# Designing a minibinder against ribosomal protein bS6, one substitution set at a time

The target is the small ribosomal subunit protein bS6 from a Desulfobacterales bacterium, possibly just one domain of it. Every structure and every outcome below comes from computation, not from a laboratory measurement.

Target sequence: MRRYETIYIIRPTANEDDITTIIDRTNAVIEQAGGTIINLDRWGLRKLAYLIKKESQGYYVFTEYASSPTAVDEIERLFRIDENTLKYMTIKIQDTYIPDAPKAEVEAETAPAAEAENQEASKTVAEAADPA

Starting design, a 77-residue minibinder: GEEYEEEEEEEKKMKKVVEKVLRKKYGDDIEVGFIEPLENGGLEVIAYDKGSKRISFRKYSFELEEDDDKIKVRFAQ

The starting design lays a long helix and several strands against the target. On its first strand, F34 sits among target residues I7, I9, Y60, K87 and M89, I35 pairs backbone to backbone with A49, E36 forms a salt bridge with R46, and P37 rests on K47, L48 and A49. F57, in a loop, covers E5, I7, M89 and I91, and its backbone hydrogen-bonds to E5. On the second strand, I46 meets W43 and Y48 meets I91. From the helix, E11 hydrogen-bonds to Y50, while K15 lies near K87, a pairing of like charges. F75, on the last strand, touches A126.

Each trial changes the best design so far, called the reference. A substitution set is carried forward only if it comes out ahead.

## 1. Y60V and R74M

Trial 1 makes Y60V on the third strand and R74M on the fourth. The variant comes out far behind the reference in the prediction. The binder's Y60 has no lasting contact with the target, and R74 only grazes D130. With the changes in place, the model finds no placement it can trust, so the new contacts are unknown. The old contacts are too slight to explain so large a drop.

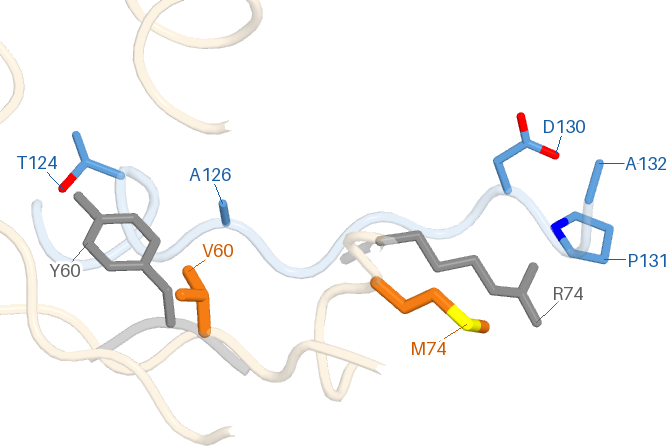
Close-up of Y60V and R74M, laid onto the earlier design's pose, with the old side chains gray, the new ones orange and target residues including T124, A126 and D130 blue. Only one of the repeated predictions is pictured each time, with dashes for its possible hydrogen bonds; the discussion ignores those that don't recur across predictions.

## 2. R54I and F75W

Trial 2 pairs R54I, in a loop, with F75W on the fourth strand. It is expected to be a weaker binder than the reference. R54 touches nothing on the target, and neither does I54. F75 rests on A126, but W75 loses that contact as the binder shifts. E7 gains contact with L51 and a hydrogen bond to the backbone of K54, which evidently doesn't compensate. The larger tryptophan may fit poorly beside A126, though the two changes are not separated.

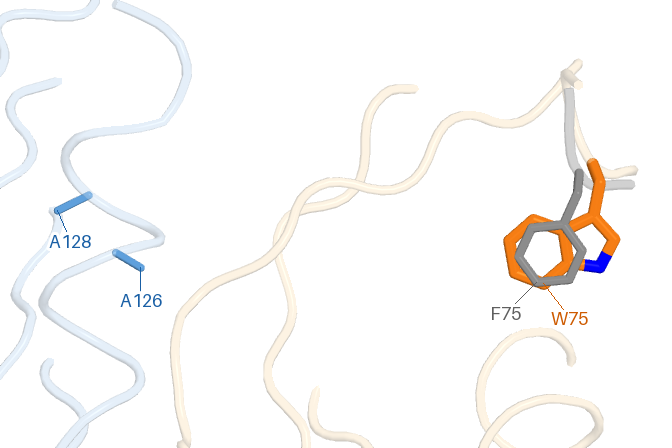
Close-up of F75W, with target residues A126 and A128.

## 3. E11K, P37T and Q77R

Trial 3 combines E11K on the helix, P37T on the first strand and Q77R at the C-terminal end. The prediction puts it far behind the reference. E11 hydrogen-bonds to Y50 and P37 lies against K47, L48 and A49, whereas Q77 touches nothing. The variant has no dependable pose, so what replaces those contacts can't be read. One plausible factor is charge: K11 brings a positive group to a part of the target that already holds K87.

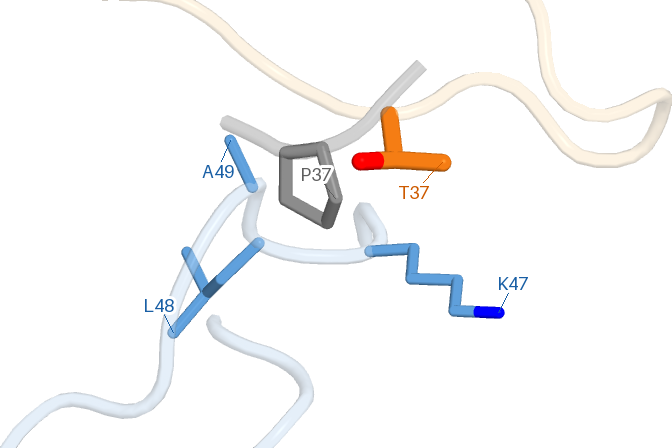
Close-up of P37T, with target residues K47, L48 and A49.

## 4. Y26F and E36I

Trial 4 makes Y26F on the helix and E36I on the first strand. This variant comes out ahead in the prediction, by a plain margin, and both substitutions enter the reference. Y26 only brushes V125, and F26 has no lasting contact. E36 gives up its salt bridge with R46, while I36 lies against both R46 and the target's Y60. The binder shifts, K15 moves away from K87, and I35 loses its backbone pairing with A49. The added nonpolar contact with Y60 may outweigh the lost charge pair, but Y26F is not tested separately.

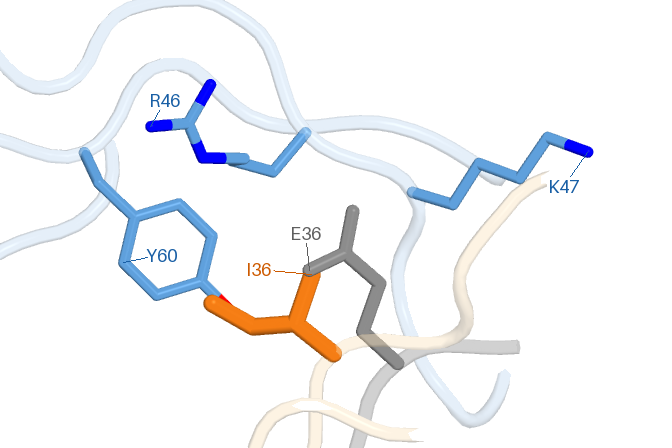
Close-up of E36I, with target residues R46, K47 and Y60.

## 5. E39Q, K59V and Q77H

Trial 5 changes E39 to Q in a loop, K59 to V on the third strand and Q77 to H near the end of the chain. It is expected to be a much weaker binder than the reference. In the reference, E39 forms a salt bridge with K47 and K59 lies along W43; Q77 is idle. No reliable pose emerges for the variant. Glutamine carries no charge, so Q39 can't keep the salt bridge, and that may contribute to the loss.

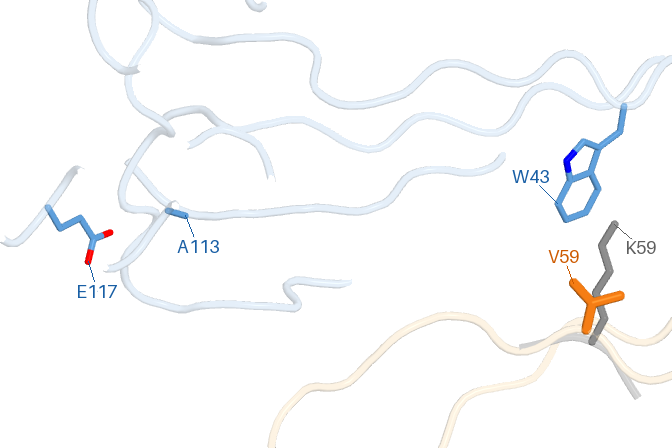
Close-up of K59V, with target residues W43, A113 and E117.

## 6. Y4W, I46R and R58L

Trial 6 brings together Y4W on the helix, I46R on the second strand and R58L on the third. Again the variant falls far behind in the prediction. Y4 has no steady partner at this stage, and R58 only skims T110, A111 and P112. I46 is the substantial contact, set against I7 and W43. The model can't place the variant with any certainty. Putting a charged arginine where a nonpolar side chain meets I7 and W43 is a likely cost, though the other two changes cloud the reading.

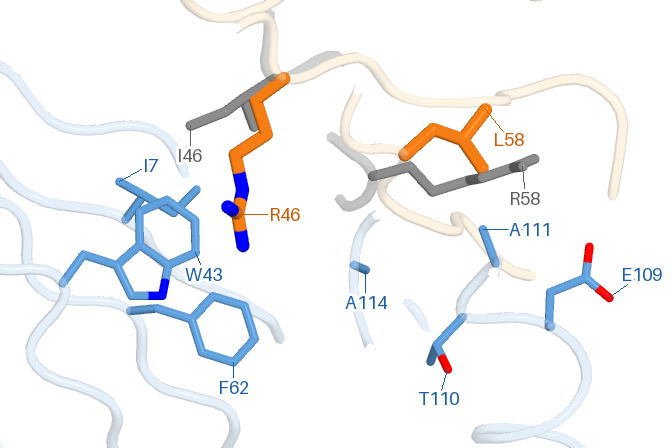
Close-up of I46R and R58L, laid onto the earlier design's pose, with target residues including I7, W43 and T110.

## 7. I35V and F57T

Trial 7 trims two side chains, with I35V on the first strand and F57T in the loop. The result is predicted to bind far more weakly than the reference. I35 rests on A49, and V35 has no lasting contact. F57 covers E5, I7, M89 and I91; T57 keeps a hydrogen bond to E5 but loses the three nonpolar residues. The whole pose is different. Threonine is smaller and more polar than phenylalanine, which probably explains part of the lost coverage.

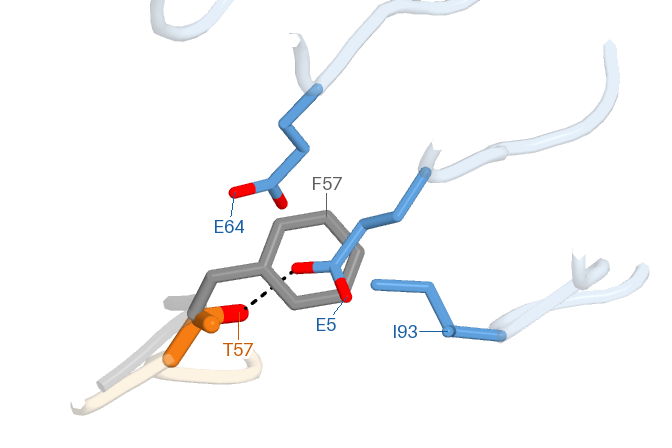
Close-up of F57T, with the old binder laid onto the new pose and target residues E5, E64 and I93.

## 8. E2L, E11R and F34M

Trial 8 makes E2L and E11R on the helix and F34M on the first strand. It lands far behind the reference in the prediction. Position 2 touches nothing before or after. R11 stays on Y50 but now sits near K87, like charge beside like charge. M34 keeps I7, I9, K87 and M89 and adds Y88, but loses Y60. As the binder shifts, P37 and E39 gain backbone pairings with A49 and K47, while I35 leaves A49 and P37 leaves K47 and L48. The charge clash at position 11 is one reasonable suspect.

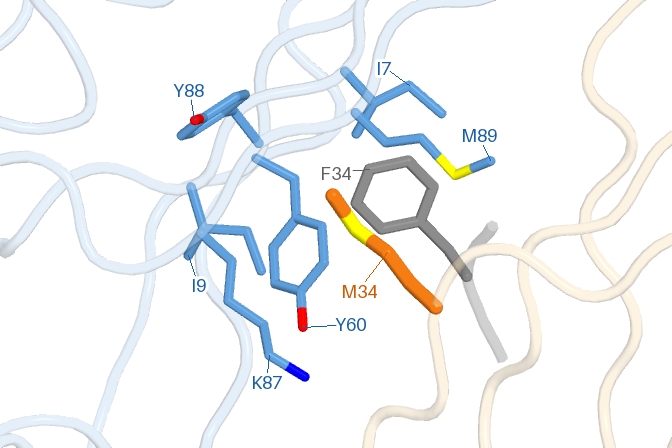
Close-up of F34M, with target residues I7, I9, Y60, K87, Y88 and M89.

## 9. E7W, F57W and Y60R

Trial 9 places tryptophan at positions 7, on the helix, and 57, in the loop, alongside Y60R on the third strand. The variant is expected to be a much weaker binder. In the reference, E7 lies against Y50 and L51, F57 covers E5, I7, M89 and I91, and the binder's Y60 has no target partner. None of the new contacts can be read, because the pose is unreliable. Tryptophan is bulkier than phenylalanine and may not fit the space F57 fills.

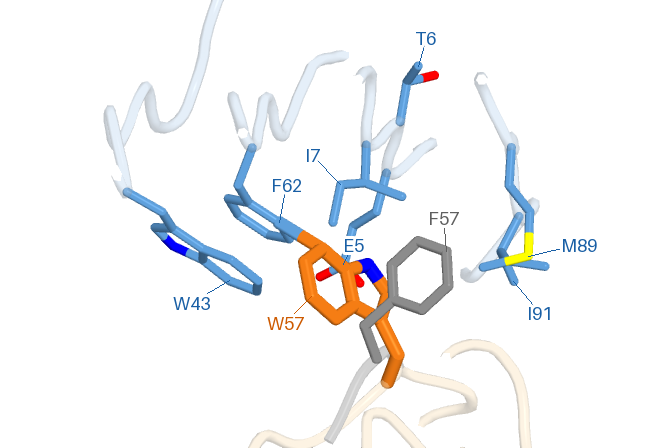
Close-up of F57W, with target residues including E5, I7, M89 and I91.

## 10. F57Y and F75Q

Trial 10 joins F57Y in the loop with F75Q on the fourth strand. It comes out far behind in the prediction. F75 has no lasting target contact in the current reference, so F57 is the side chain with more to lose, sitting as it does on E5, I7, M89 and I91. The model gives no firm pose for the variant. Tyrosine adds a polar hydroxyl to a largely nonpolar contact, a possible cost, but F75Q remains a second suspect.

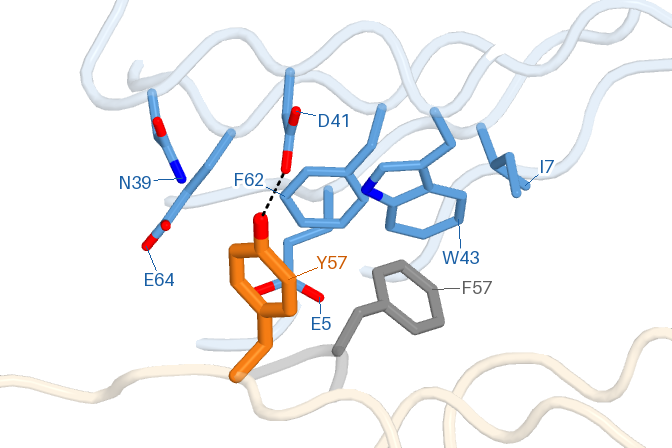
Close-up of F57Y, with target residues including E5, I7, W43 and F62.

## 11. E7Y and P37E

Trial 11 makes E7Y on the helix and P37E on the first strand. The variant is level with the reference in the prediction, so neither substitution is carried forward. Y7 rests on Y50 and L51, just as E7 does. P37 touches K47, L48 and A49; E37 keeps K47 and A49, loses L48 and gains a backbone pairing with K47. I35 also pairs with A49 through the backbone. These gains and losses may roughly cancel.

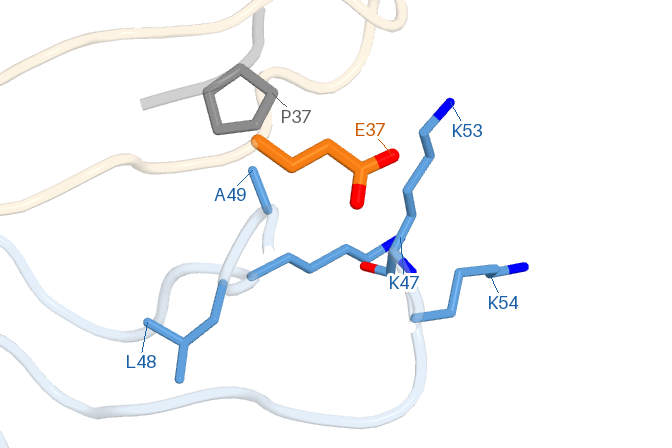
Close-up of P37E, with target residues K47, L48, A49, K53 and K54.

## 12. F34V, I35V and R54W

Trial 12 puts valine at neighboring positions 34 and 35 on the first strand and tryptophan at loop position 54. Its predicted binding is far weaker than the reference's. F34 reaches I7, I9, Y60, K87 and M89, I35 rests on A49, and R54 touches nothing. The variant's pose is too uncertain to show what remains. Valine is smaller than either residue it replaces, so lost nonpolar coverage is a fair inference.

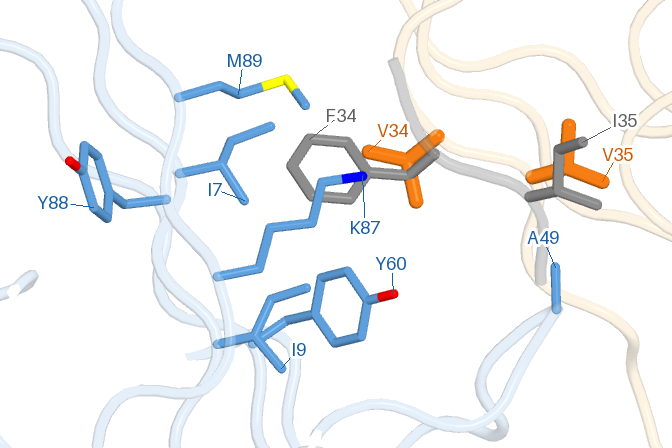
Close-up of F34V and I35V, with target residues including I7, I9, A49, Y60 and M89.

## 13. G33A, P37L and R54I

Trial 13 makes G33A and P37L on the first strand and R54I in the loop. It comes out far ahead in the prediction, and all three substitutions join the reference. G33 barely meets K87 and M89, while A33 rests on M89. L37 gives up L48 and A49 but keeps K47 and pairs with it through the backbone. I54 reaches A104, where R54 had no partner. The binder also shifts, bringing Y4 onto K53 and K54 and E7 onto I52. Extra nonpolar contact is a likely help, but no variant separates the three changes.

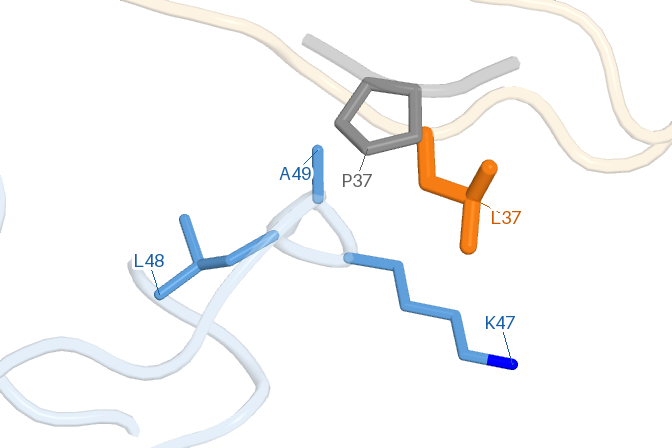
Close-up of P37L, with target residues K47, L48 and A49.

## 14. E7I and E11W

Trial 14 replaces two helix acids, with E7I and E11W. It is expected to be a much weaker binder than the reference. E7 now lies along L51, I52, K53 and K54 and its side chain hydrogen-bonds to the backbone of K53 and K54; I7 keeps only L51. E11 touches Y50 and forms a salt bridge with K87, and W11 keeps only Y50. Nearby, Y4 loses K53, and M14 and I35 lose Y50, while A33 gains a backbone hydrogen bond to K87. Neither new side chain can replace the acids' polar interactions.

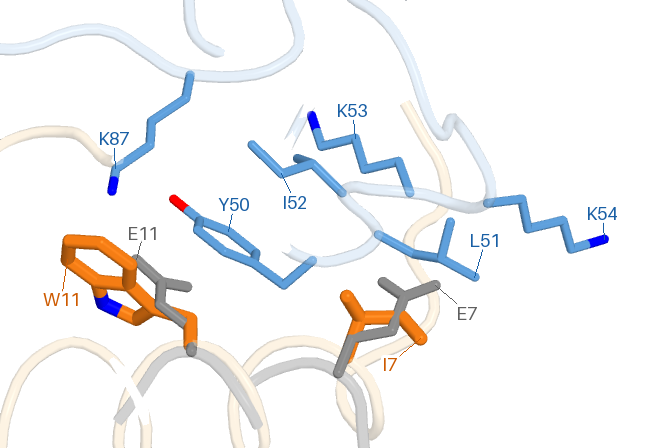
Close-up of E7I and E11W, with target residues Y50, L51, I52, K53, K54 and K87.

## 15. E10D and Y48R

Trial 15 pairs E10D on the helix with Y48R on the second strand. The prediction places it behind the reference. Both E10 and D10 merely graze Y50. Y48 rests on M89 and I91, and R48 keeps I91 alone. The binder shifts and E7 loses its contact with K54. A charged arginine probably suits these nonpolar neighbors less well than tyrosine.

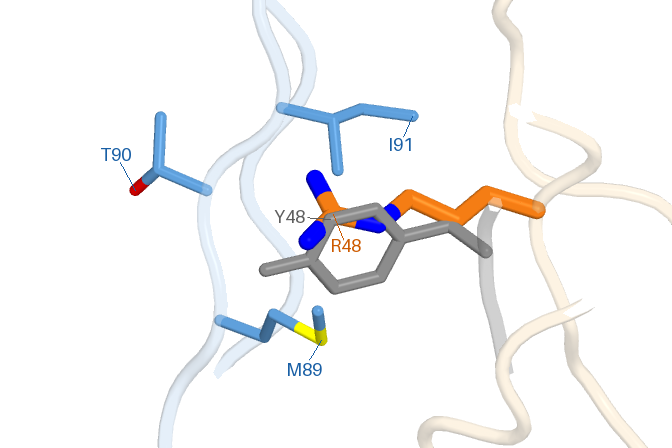
Close-up of Y48R, with target residues M89, T90 and I91.

## 16. E7L and F34E

Trial 16 makes E7L on the helix and F34E on the first strand. The variant drops far behind in the prediction. L7 keeps L51 but loses I52, K53, K54 and the backbone hydrogen bonds. E34 gains a hydrogen bond to the target's Y60 and a salt bridge with K87, yet loses I7 and Y88. Elsewhere, K15 reaches Y50, but Y4 leaves K53, M14 leaves Y50 and E11 loses its salt bridge with K87. The new polar contacts at position 34 apparently don't repay the combined losses.

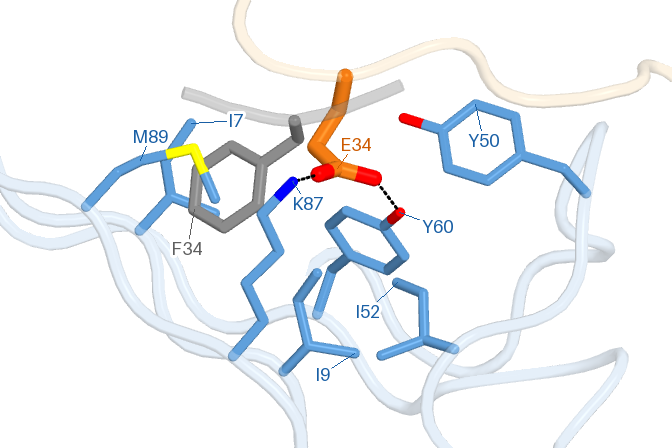
Close-up of F34E, with target residues including I7, I9, Y60, K87 and M89.

## 17. E7V, I46V and I54L

Trial 17 makes E7V on the helix, I46V on the second strand and I54L in the loop. It is predicted to bind far more weakly than the reference. V7 touches Y50 and I52 but has no hydrogen bonds to K53 and K54. V46 stays on W43. L54 leaves A104 and only skims I93. Y4 loses both K53 and K54, and F34 loses Y88. Valine can't form the side-chain hydrogen bonds that glutamate makes, a probable part of the cost.

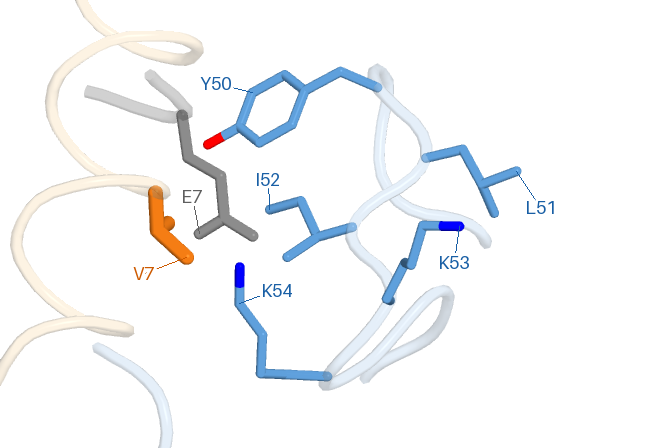
Close-up of E7V, with target residues Y50, L51, I52, K53 and K54.

## 18. E7A, M14Q and K15E

Trial 18 changes three helix positions, with E7A, M14Q and K15E. The variant comes out far behind in the prediction. A7 scarcely meets L51 and loses the rest of E7's contacts. M14 rests on Y50, whereas Q14 just grazes A49. Position 15 stays at the edge of Y50 either way. Y4 loses K54 and F34 loses Y88, though A33 gains a backbone hydrogen bond to K87. Alanine's small, nonpolar side chain offers little in place of glutamate, but M14Q may share the blame.

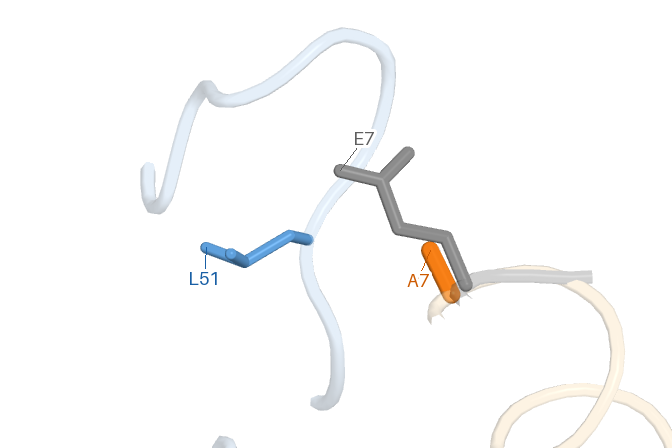
Close-up of E7A, with the old binder laid onto the new pose and target residue L51.

## 19. Y48E and F57M

Trial 19 combines Y48E on the second strand with F57M in the loop. It is expected to be a far weaker binder than the reference. E48 keeps I91 but loses M89. M57 retains the backbone hydrogen bond to E5 and its contacts with I7, M89 and I91, but no longer rests on E5 and T6. I55 gains I93 while E7 loses I52. A charged group at position 48 is a poor match for nonpolar neighbors, which may explain part of the fall.

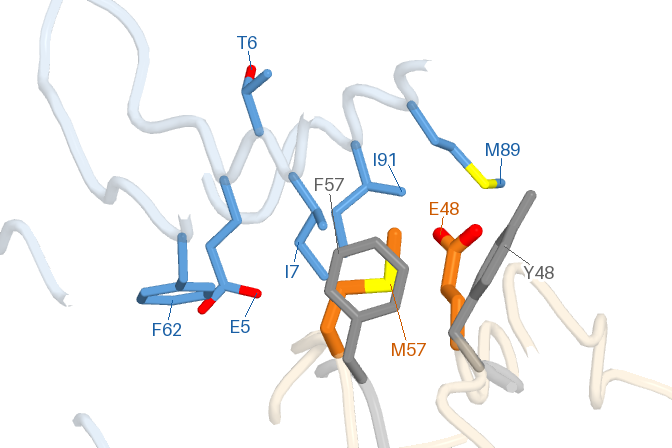
Close-up of Y48E and F57M, with target residues including E5, T6, I7, M89 and I91.

## The best design and what this target wants

The reference set in trial 13 remains the best design. It carries Y26F, E36I, G33A, P37L and R54I, and is predicted to bind far more strongly than the starting design.

Final design: GEEYEEEEEEEKKMKKVVEKVLRKKFGDDIEVAFIILLENGGLEVIAYDKGSKIISFRKYSFELEEDDDKIKVRFAQ

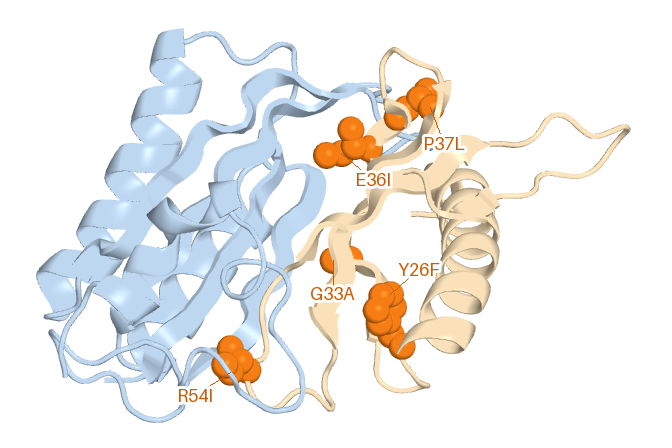
The whole final complex, with the target pale blue, the binder pale orange and the side chains that differ from the start shown as orange spheres.

The predictions favor a nonpolar center on the binder's strands and the loop beside them. F34 and F57 cover the target's I7 and M89, with F34 also reaching I9 and F57 reaching I91. Every replacement tried at either position falls far behind, always in company with other changes, so phenylalanine is the safest choice at both. I35 and I46 are best left as isoleucine on present evidence, and Y48 as tyrosine, since arginine and glutamate there both accompany losses. I36, beside R46 and the target's Y60, belongs to a set that comes out ahead, as do A33, L37 and I54.

The helix needs different chemistry. In the final pose, E7 hydrogen-bonds to the backbone of K53 and K54, and each nonpolar replacement tried in that pose falls far behind. E7Y holds level only in the earlier pose, where those bonds are absent. E11 pairs with K87, so an acid suits that position, while Y4 and M14 add contacts with K53, K54 and Y50.

What to avoid, then, is positive charge facing K87, charged side chains against the nonpolar strand residues, and the loss of the acid at position 7. Because most substitutions arrive in groups, these are leanings to test one at a time, not settled rules.